# Shaping a minibinder against the Papyrusvirus head-to-tail stopper

The target was the head-to-tail stopper from Papyrusvirus.

Target sequence: MKASLLNALRKGTNISLKIDSHTIVLVPHEKTHKGGGVYDNEAQTPRPPQQFSVEQPSGGLRTAEGALLHQWDYELVGAYNAAIAIGDTWTHNGMVYRVTTIMPDNGYEKRAAIVAVGKDPAYGT

Starting minibinder: SLEFIFTMPFTAREHRDVMREVAENAESRRLWLQRIKELVRHLAYMAGLILFPEAVVRMDDIAGVENDDGDIVFTVTLPDRDFRPRPQ

Computed backbone of the complex, before any changes:
């Protein structure tokens, strides 16, 4: 891919971030082996604050009634060099989201699927 | 039909270079159209609309015109049937 096209595609991501973005602090998680094949997911040091757009899923299946079915709830879209990994969590308005998929590297943005995994037990206290 | 308008911060020269590349290379054209579709999907969502994933954006759906600041203003025109209202 020529550098001029890559730069244009990256400018497209900046437009998305200007339309709608959130300051997001992702919390990485690490599997810690507890023995006997048992693992815990342990929260690590939060990443620095970053800008992501929160977008509707880009794909889906249409039912006979015309409804769309999606494998995840939202997609986070950020700069091509954004720090994001599978297992990261984001807590927003009392809901915890987990990154389940990092989309294939396209060279111009980071795109990742997130799924709501539960309510923040501290929300409203 | 629905029109979606956005400004790319690149010069007329940059625009010509990109248009040449997408005219000459099918993979570059596919990536460009995918990028434009992603922007339209985002703009539609903010306007209360869901763009169907099977919608197709073609080169003829896109018009680019230089504005007075030297940026390129793109207009993307797609049929109403490609969209549904966002659930409340």
């Amino acid at each position: 891919m020529k550098a001029s096209l890559l730069n244009a595609l990256r400018k497209g991501t900046n437009i998305s971030l200007k339309i709608d973005s959130h300051t997001i602090v992702l919390v990485p998680h690490e599997k810690t082996h507890k023995g006997g094949g048992v693992y815990d997911n342990e929260a690590q040091t939060p990443r620095p604050p970053q800008q992501f757009s929160v977008e509707q899923p880009s794909g889906g299946l249409r039912t006979a009634e015309g409804a769309l079915l999606h494998q995840w709830d939202y997609e986070l879209v950020g700069a091509y060099n954004a720090a994001i990994a599978i297992g990261d969590t984001w807590t927003h308005n009392g809901m915890v989201y987990r990154v389940t998929t990092i989309m294939p590297d396209n060279g111009y943005e980071k795109r990742a699927a997130i799924v709501a995994v539960g309510k923040d037990p501290a929300y409203g206290t | 039909s629905l029109e979606f308008i956005f400004t790319m911060p690149f010069t007329a020269r940059e625009h010509r270079d990109v248009m040449r590349e997408v005219a000459e290379n099918a993979e570059s054209r596919r990536l460009w159209l995918q990028r434009i579709k992603e922007l339209v999907r985002h703009l539609a969502y903010m306007a209360g609309l869901i763009l169907f994933p099977e919608a197709v954006v073609r080169m003829d759906d896109i018009a680019g015109v230089e504005n007075d600041d030297g940026d390129i203003v793109f207009t993307v025109t797609l049929p109403d049937r490609d969209f549904r209202p966002r659930p409340q």

Every structure and binding outcome here comes from prediction, and nothing was measured.

## The contacts around target K11

The first candidate combined F10→V, in a binder loop, with E14→G, in the binder's first helix. F10 had rested against target K11, and E14 had formed a salt bridge with the same lysine. Predicted affinity was far lower than for the starting design, and no reliable complex emerged. Losing the charge pair, shrinking the aromatic side chain and putting a flexible glycine in a helix could all have contributed.

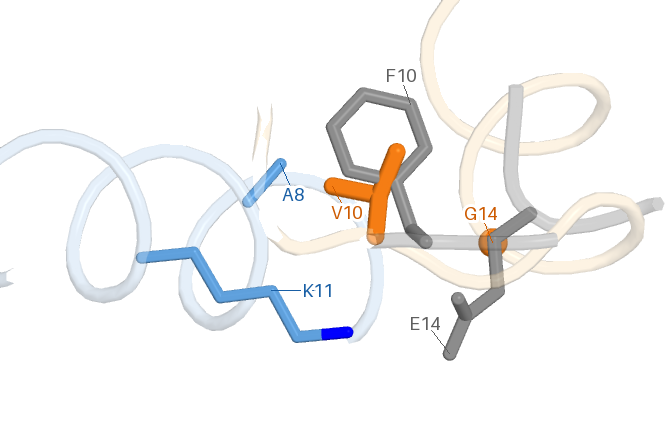
F10→V and E14→G overlaid on the earlier pose near target A8 and K11, with old side chains in gray, new ones in orange and target residues in blue. Each close-up shows one of several predicted models, with close polar atoms joined by dashes; the discussion ignores those that don't recur across predictions.

The next candidate made only E14→A, removing the acid that paired with target K11. This too scored far below the start and could not be placed on the target with confidence. Because alanine suits helices well, the missing salt bridge is a likelier cause than a disturbed backbone.

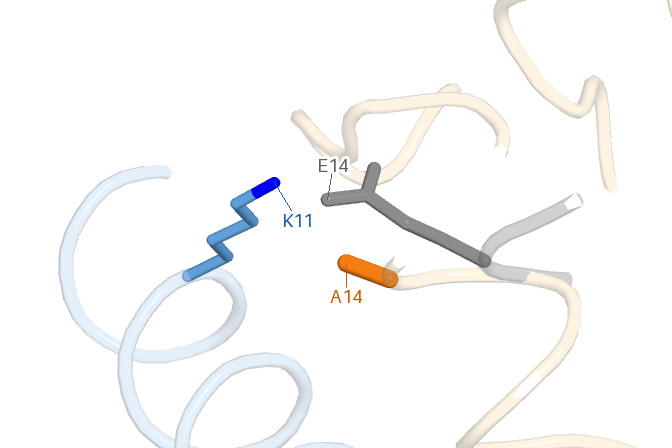
E14→A overlaid on the earlier pose, beside target K11.

## The surface around target G12

In the binder's second helix, L39→P replaced a leucine that lay against target G12 and I15. The replacement was predicted to impair binding, and the bound arrangement became uncertain. Proline lacks the backbone NH that helical hydrogen bonding needs, so it probably distorted this stretch of the binder.

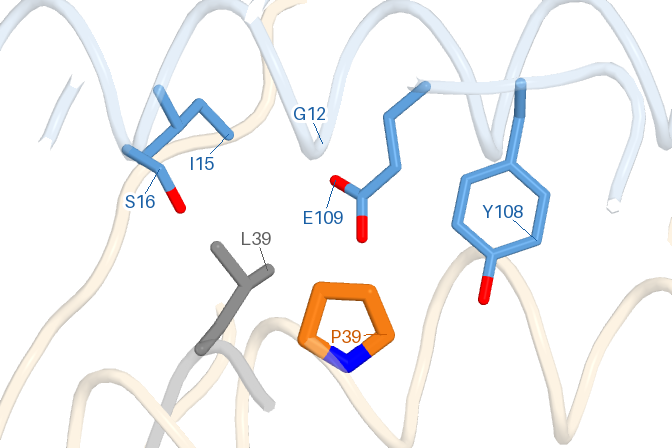
L39→P overlaid on the earlier pose, with target G12, I15, S16, Y108 and E109.

One turn back along that helix came R35→Q. The arginine had touched target L9, G12 and Y108 and hydrogen-bonded to T13 and the G12 backbone. It also formed a salt bridge with target E109, while sitting close to the positive R111.

Predicted affinity was much higher, and this candidate became the running best. Glutamine kept the packing against target L9 and G12 and the hydrogen bond to T13, and its backbone partner was now L9. A shorter, neutral amide may have suited these polar groups without being repelled by target R111. Other contacts shifted too: binder V18 reached target S4, and binder E21 traded its salt bridge with target K2 for a hydrogen bond to that residue's backbone.

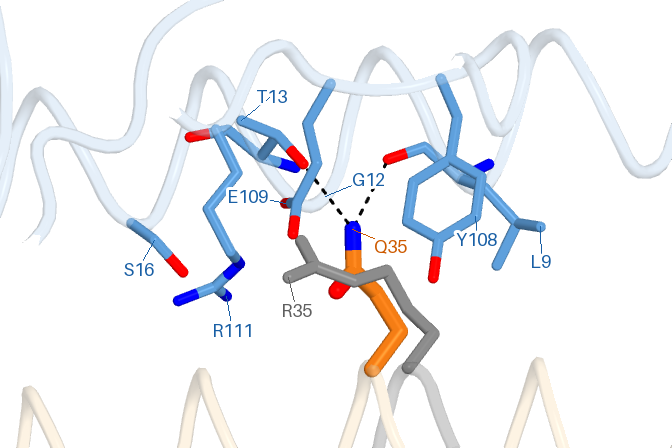
R35→Q among target L9, G12, T13, S16, Y108, E109 and R111.

## The target's N-terminal end

D17→I changed a residue of the binder's first helix that only grazed target S4. The calculation strongly disfavored it. Isoleucine made equally little contact, while binder E21 returned to its salt bridge with target K2 in place of the backbone bond, and binder W32 lost its packing against target L5. The local contacts do not explain the drop, so the effect may have been indirect.

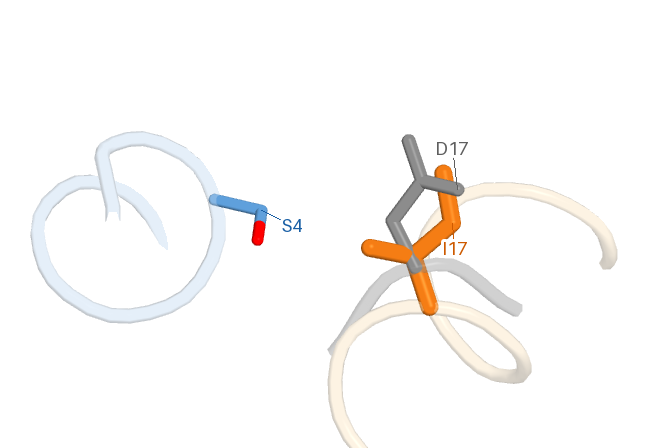
D17→I next to target S4.

The replacement L31→V shortened a second-helix side chain that had been in faint contact with target M1, L9 and Y108. It scored below the running best, even though valine packed more definitely against target L9 and Y108. Valine branches close to the backbone and is less comfortable in a helix than leucine, which may have outweighed the added contact.

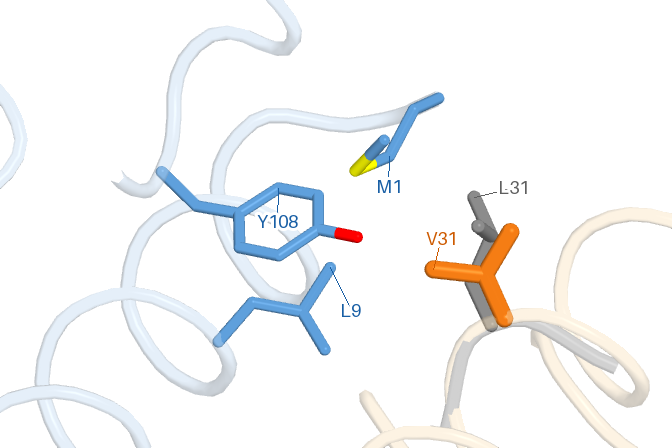
L31→V with target M1, L9 and Y108.

Binder E21 lay against target K2 and L5 and hydrogen-bonded to the K2 backbone, and the next candidate carried E21→Y. This was expected to reduce affinity sharply, and it yielded no dependable binding pose. A rigid aromatic ring may have been hard to accommodate where a slim, flexible side chain had fitted.

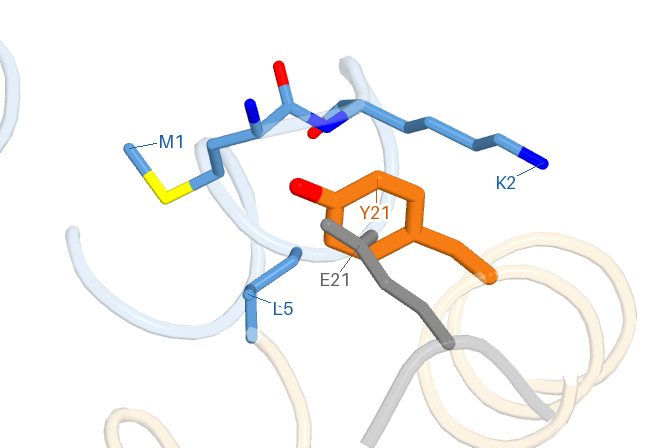
E21→Y overlaid on the earlier pose, near target M1, K2 and L5.

S28→P altered a serine early in the binder's second helix that just brushed target L5. Predicted affinity was far lower. Proline did settle against target L5, but binder W32 lost its own contact with that leucine. The constrained proline backbone may have shifted the helix enough to spoil the tryptophan's packing.

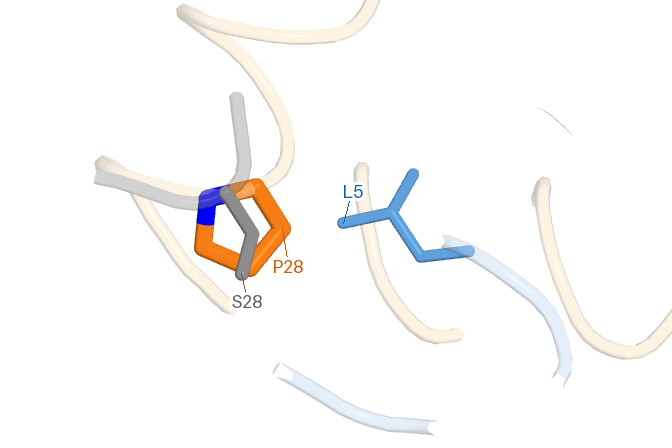
S28→P beside target L5.

## The patch around target I19 and E55

One candidate changed both binder helices, with V18→Y and H42→Q. V18 had packed against target S4 and L5, while H42 touched target S16, I19 and D20 and hydrogen-bonded to D20. The pair scored far below the running best. The binder was modelled in a different pose, with its Y18 on target M1 and its Q42 on target I86 and T101. Crowding by tyrosine or the loss of histidine could have dislodged it, but their effects cannot be separated.

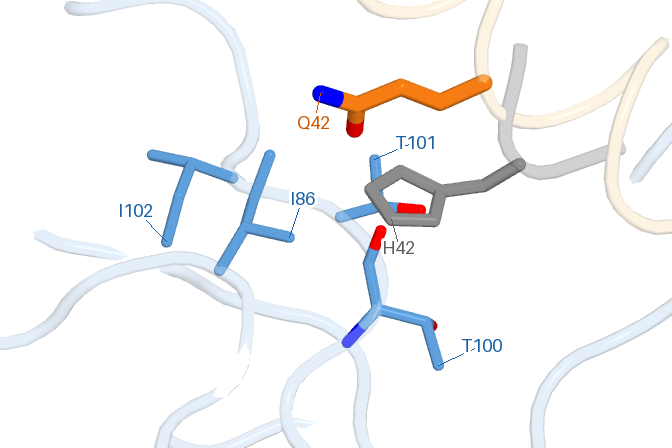
H42→Q with the old binder overlaid on the new pose, near target I86, T100, T101 and I102.

L43→R put a charge in the binder's second helix, where leucine had leaned on target I19. Predicted affinity was essentially unchanged, and the replacement was not kept. Arginine also lay against target I19, perhaps using its hydrocarbon stem while leaving the charged tip in water.

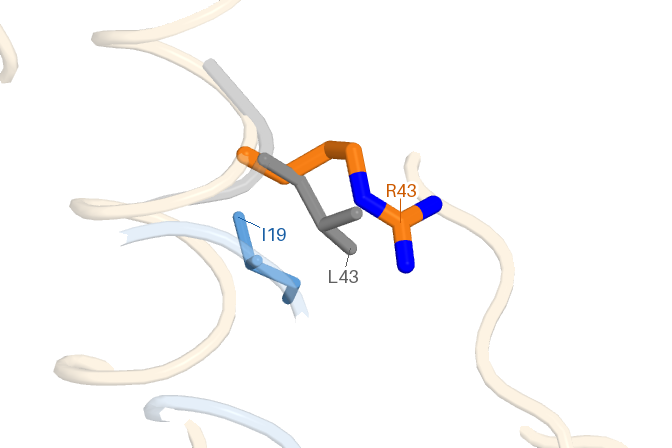
L43→R beside target I19.

The following candidate paired E38→N with L43→A. Binder E38 had been close to another negative charge, target E55, and L43 had been in contact with target I19. Together they were predicted to improve binding, and both joined Q35 in the running best.

Binder N38 only skimmed target S16, A43 made light contact with target I19, and F6, on the binder's first strand, now reached I19 as well. Relief of charge repulsion is a plausible reason, as is room made by the smaller alanine. Neither replacement was tried alone, so neither can take the credit.

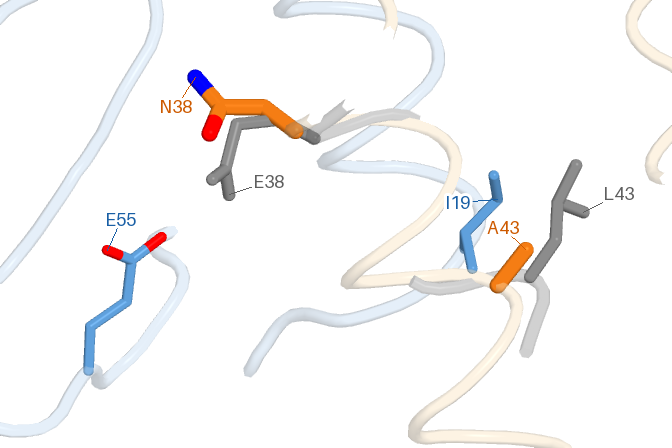
E38→N and L43→A with target I19 and E55.

Next, M8→L in the first strand accompanied H42→E. Binder M8 had packed against target I15. In the running best, H42 touched target S16 and D20 and hydrogen-bonded to both D20 and E55. The calculation disfavored this combination. Leucine made no consistent contact with the target, while glutamate hydrogen-bonded to target S16 and lay against S16 and I19, close to the negative E55. Lost hydrophobic contact, new repulsion or both could account for the result.

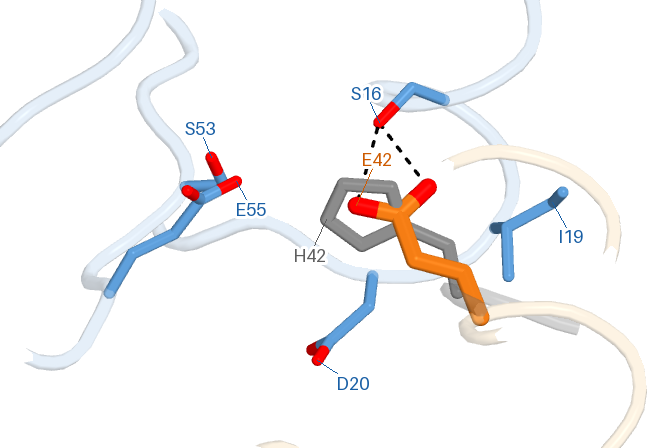
H42→E among target S16, I19, D20, S53 and E55.

## Along the binder's helices

L31→F placed an aromatic ring where the binder's leucine lightly touched target M1, L9 and Y108. Predicted affinity fell steeply, and the binder's position was no longer well defined. With valine also disfavored here, the site seemed to prefer leucine's particular shape, possibly for the binder's own packing.

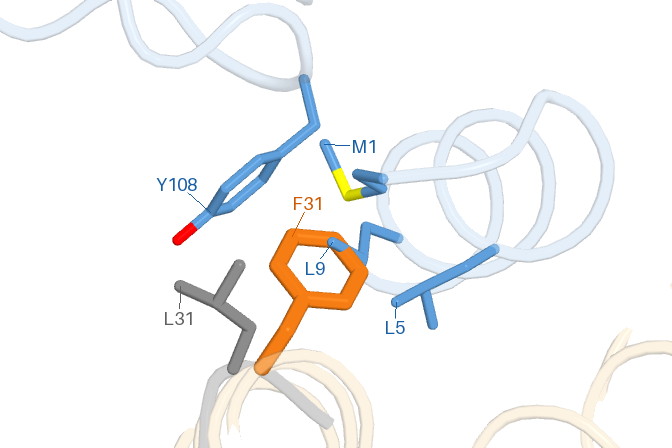
L31→F overlaid on the earlier pose, with target M1, L5, L9 and Y108.

H42→W enlarged the binder ring that rested on target S16 and D20 and hydrogen-bonded to D20 and E55. It was predicted to impair binding severely. Tryptophan spread across target S16, I19, D20, S53 and E55 but made neither hydrogen bond, and binder F6 lost touch with target I19. Covering acidic groups without giving them polar partners probably cost more than the wider contact returned.

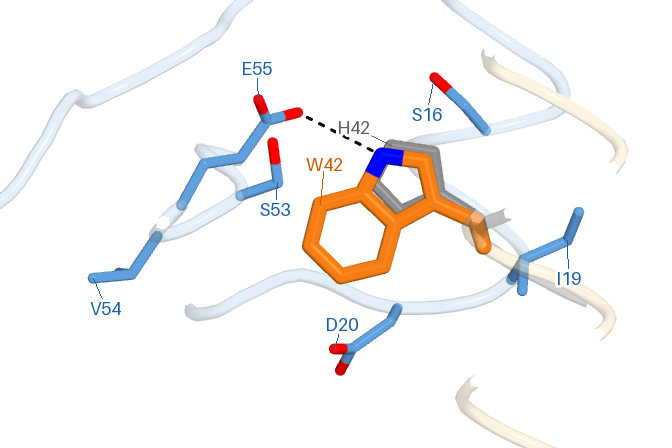
H42→W with target S16, I19, D20, S53, V54 and E55.

With Q35→A, the binder gave up an amide side chain that packed against target L9 and G12 and hydrogen-bonded to T13 and the L9 backbone. The candidate scored far below the running best. Alanine scarcely reached target L9, and binder V18, E21 and W32 each lost a contact near the target's N-terminus. Glutamine therefore appeared to offer more than the absence of arginine's charge, perhaps holding the neighboring interface in place.

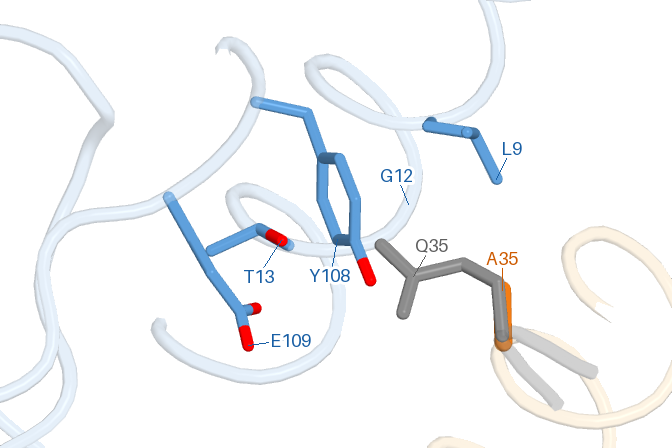
Q35→A near target L9, G12, T13, Y108 and E109.

E21→M exchanged the binder glutamate on target K2 and L5 for an uncharged chain of similar length. The calculation showed no real preference, so glutamate stayed. Methionine packed against target K2, S4 and L5 without the hydrogen bond to the K2 backbone. Binder L31 gained contact with target M1, while binder V18 and W32 came away from target L5. These gains and losses may have cancelled, with flexible methionine fitting where tyrosine apparently had not.

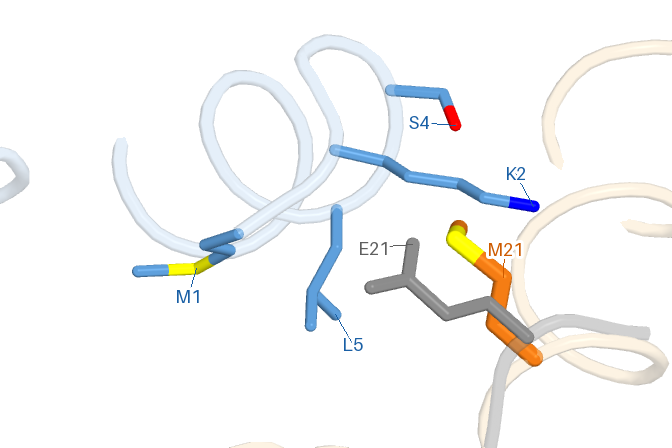
E21→M with target M1, K2, S4 and L5.

L39→I moved the branch point of a binder side chain that, in the running best, lay against target I15 and S16. The replacement was expected to enhance affinity and was carried forward. Isoleucine sat on target G12 and I15, and binder F6 shifted from target I19 to I15. Glycine has no side chain and leaves a shallow hollow on a helix, which isoleucine may have filled more snugly.

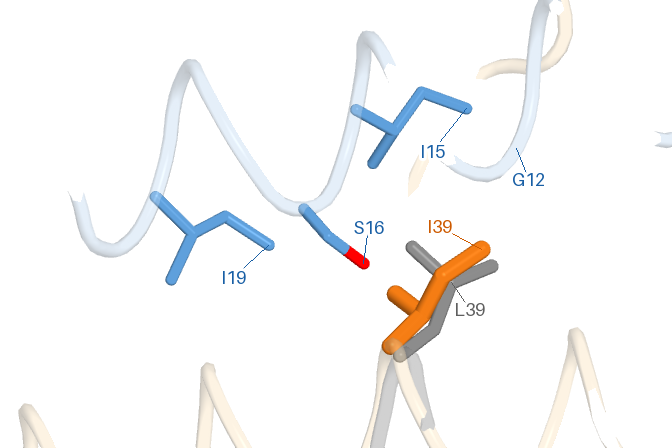
L39→I against target G12, I15, S16 and I19.

Another candidate combined S28→L and L31→G in the second helix. Both original residues had made only glancing contact, S28 with target L5 and L31 with target M1, L9 and Y108. Predicted affinity was much lower, with no trustworthy model of the complex. Glycine may have loosened the helix, or the new leucine may have crowded its neighbors. Both positions had already proved sensitive to other replacements.

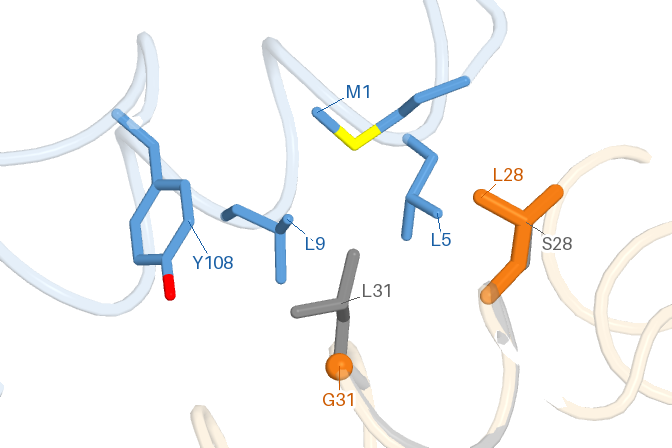
S28→L and L31→G overlaid on the earlier pose, near target M1, L5, L9 and Y108.

Farther along the same helix, Y45→H changed a tyrosine that hardly reached target D20. It scored about level with the running best and was not adopted. Histidine's contact with target D20 was just as marginal, suggesting that neither ring contributed much to the interface.

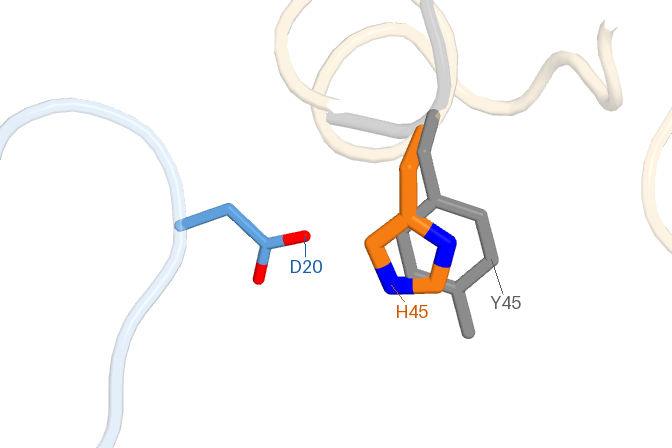
Y45→H beside target D20.

## The interface as a whole

The best design overall carried R35→Q, E38→N, L39→I and L43→A, all in the binder's second helix. Its predicted affinity was far higher than that of the start, and its interface was modelled with confidence.

Final sequence: SLEFIFTMPFTAREHRDVMREVAENAESRRLWLQQIKNIVRHAAYMAGLILFPEAVVRMDDIAGVENDDGDIVFTVTLPDRDFRPRPQ

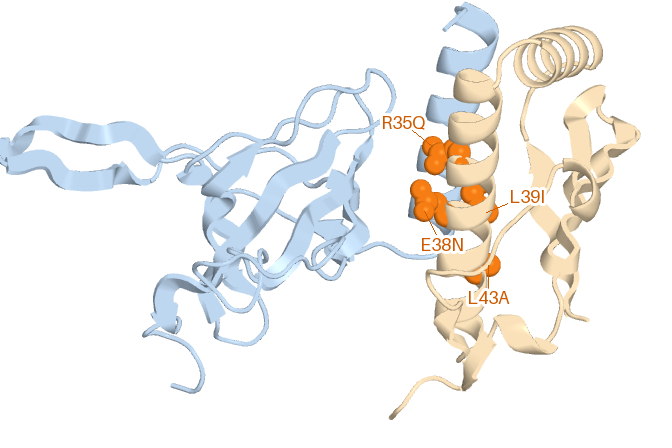
The whole final complex, with the target in pale blue, the binder in pale orange and the side chains that differ from the start as orange spheres.

The predictions favored a binder that followed the target's helix from S4 to I19, mixing compact hydrophobic contacts with well-placed polar groups. Three polar positions on the binder stood out: an acid at 14 to pair with target K11, glutamine at 35 to hydrogen-bond to target T13 and the L9 backbone, and histidine at 42 to hydrogen-bond to target D20 and E55. Binder P9 added a backbone hydrogen bond to target K11, and binder R41 a salt bridge to target E55, though neither was varied.

For packing, the calculation preferred isoleucine at binder position 39, over target G12 and I15, with binder F6 and M8 also meeting I15. Binder V18, E21 and W32 gathered around target L5, where position 21 accepted flexible glutamate or methionine. Neutral N38 and small A43 were favored as a pair, and positions 43 and 45 each tolerated a change.

The predictions argued against large aromatic rings at binder positions 21, 31 and 42, against proline at 28 or 39 and, more tentatively, against acids near target E55. They also favored keeping binder D17, S28 and L31, which were sensitive to replacement despite making little contact with the target.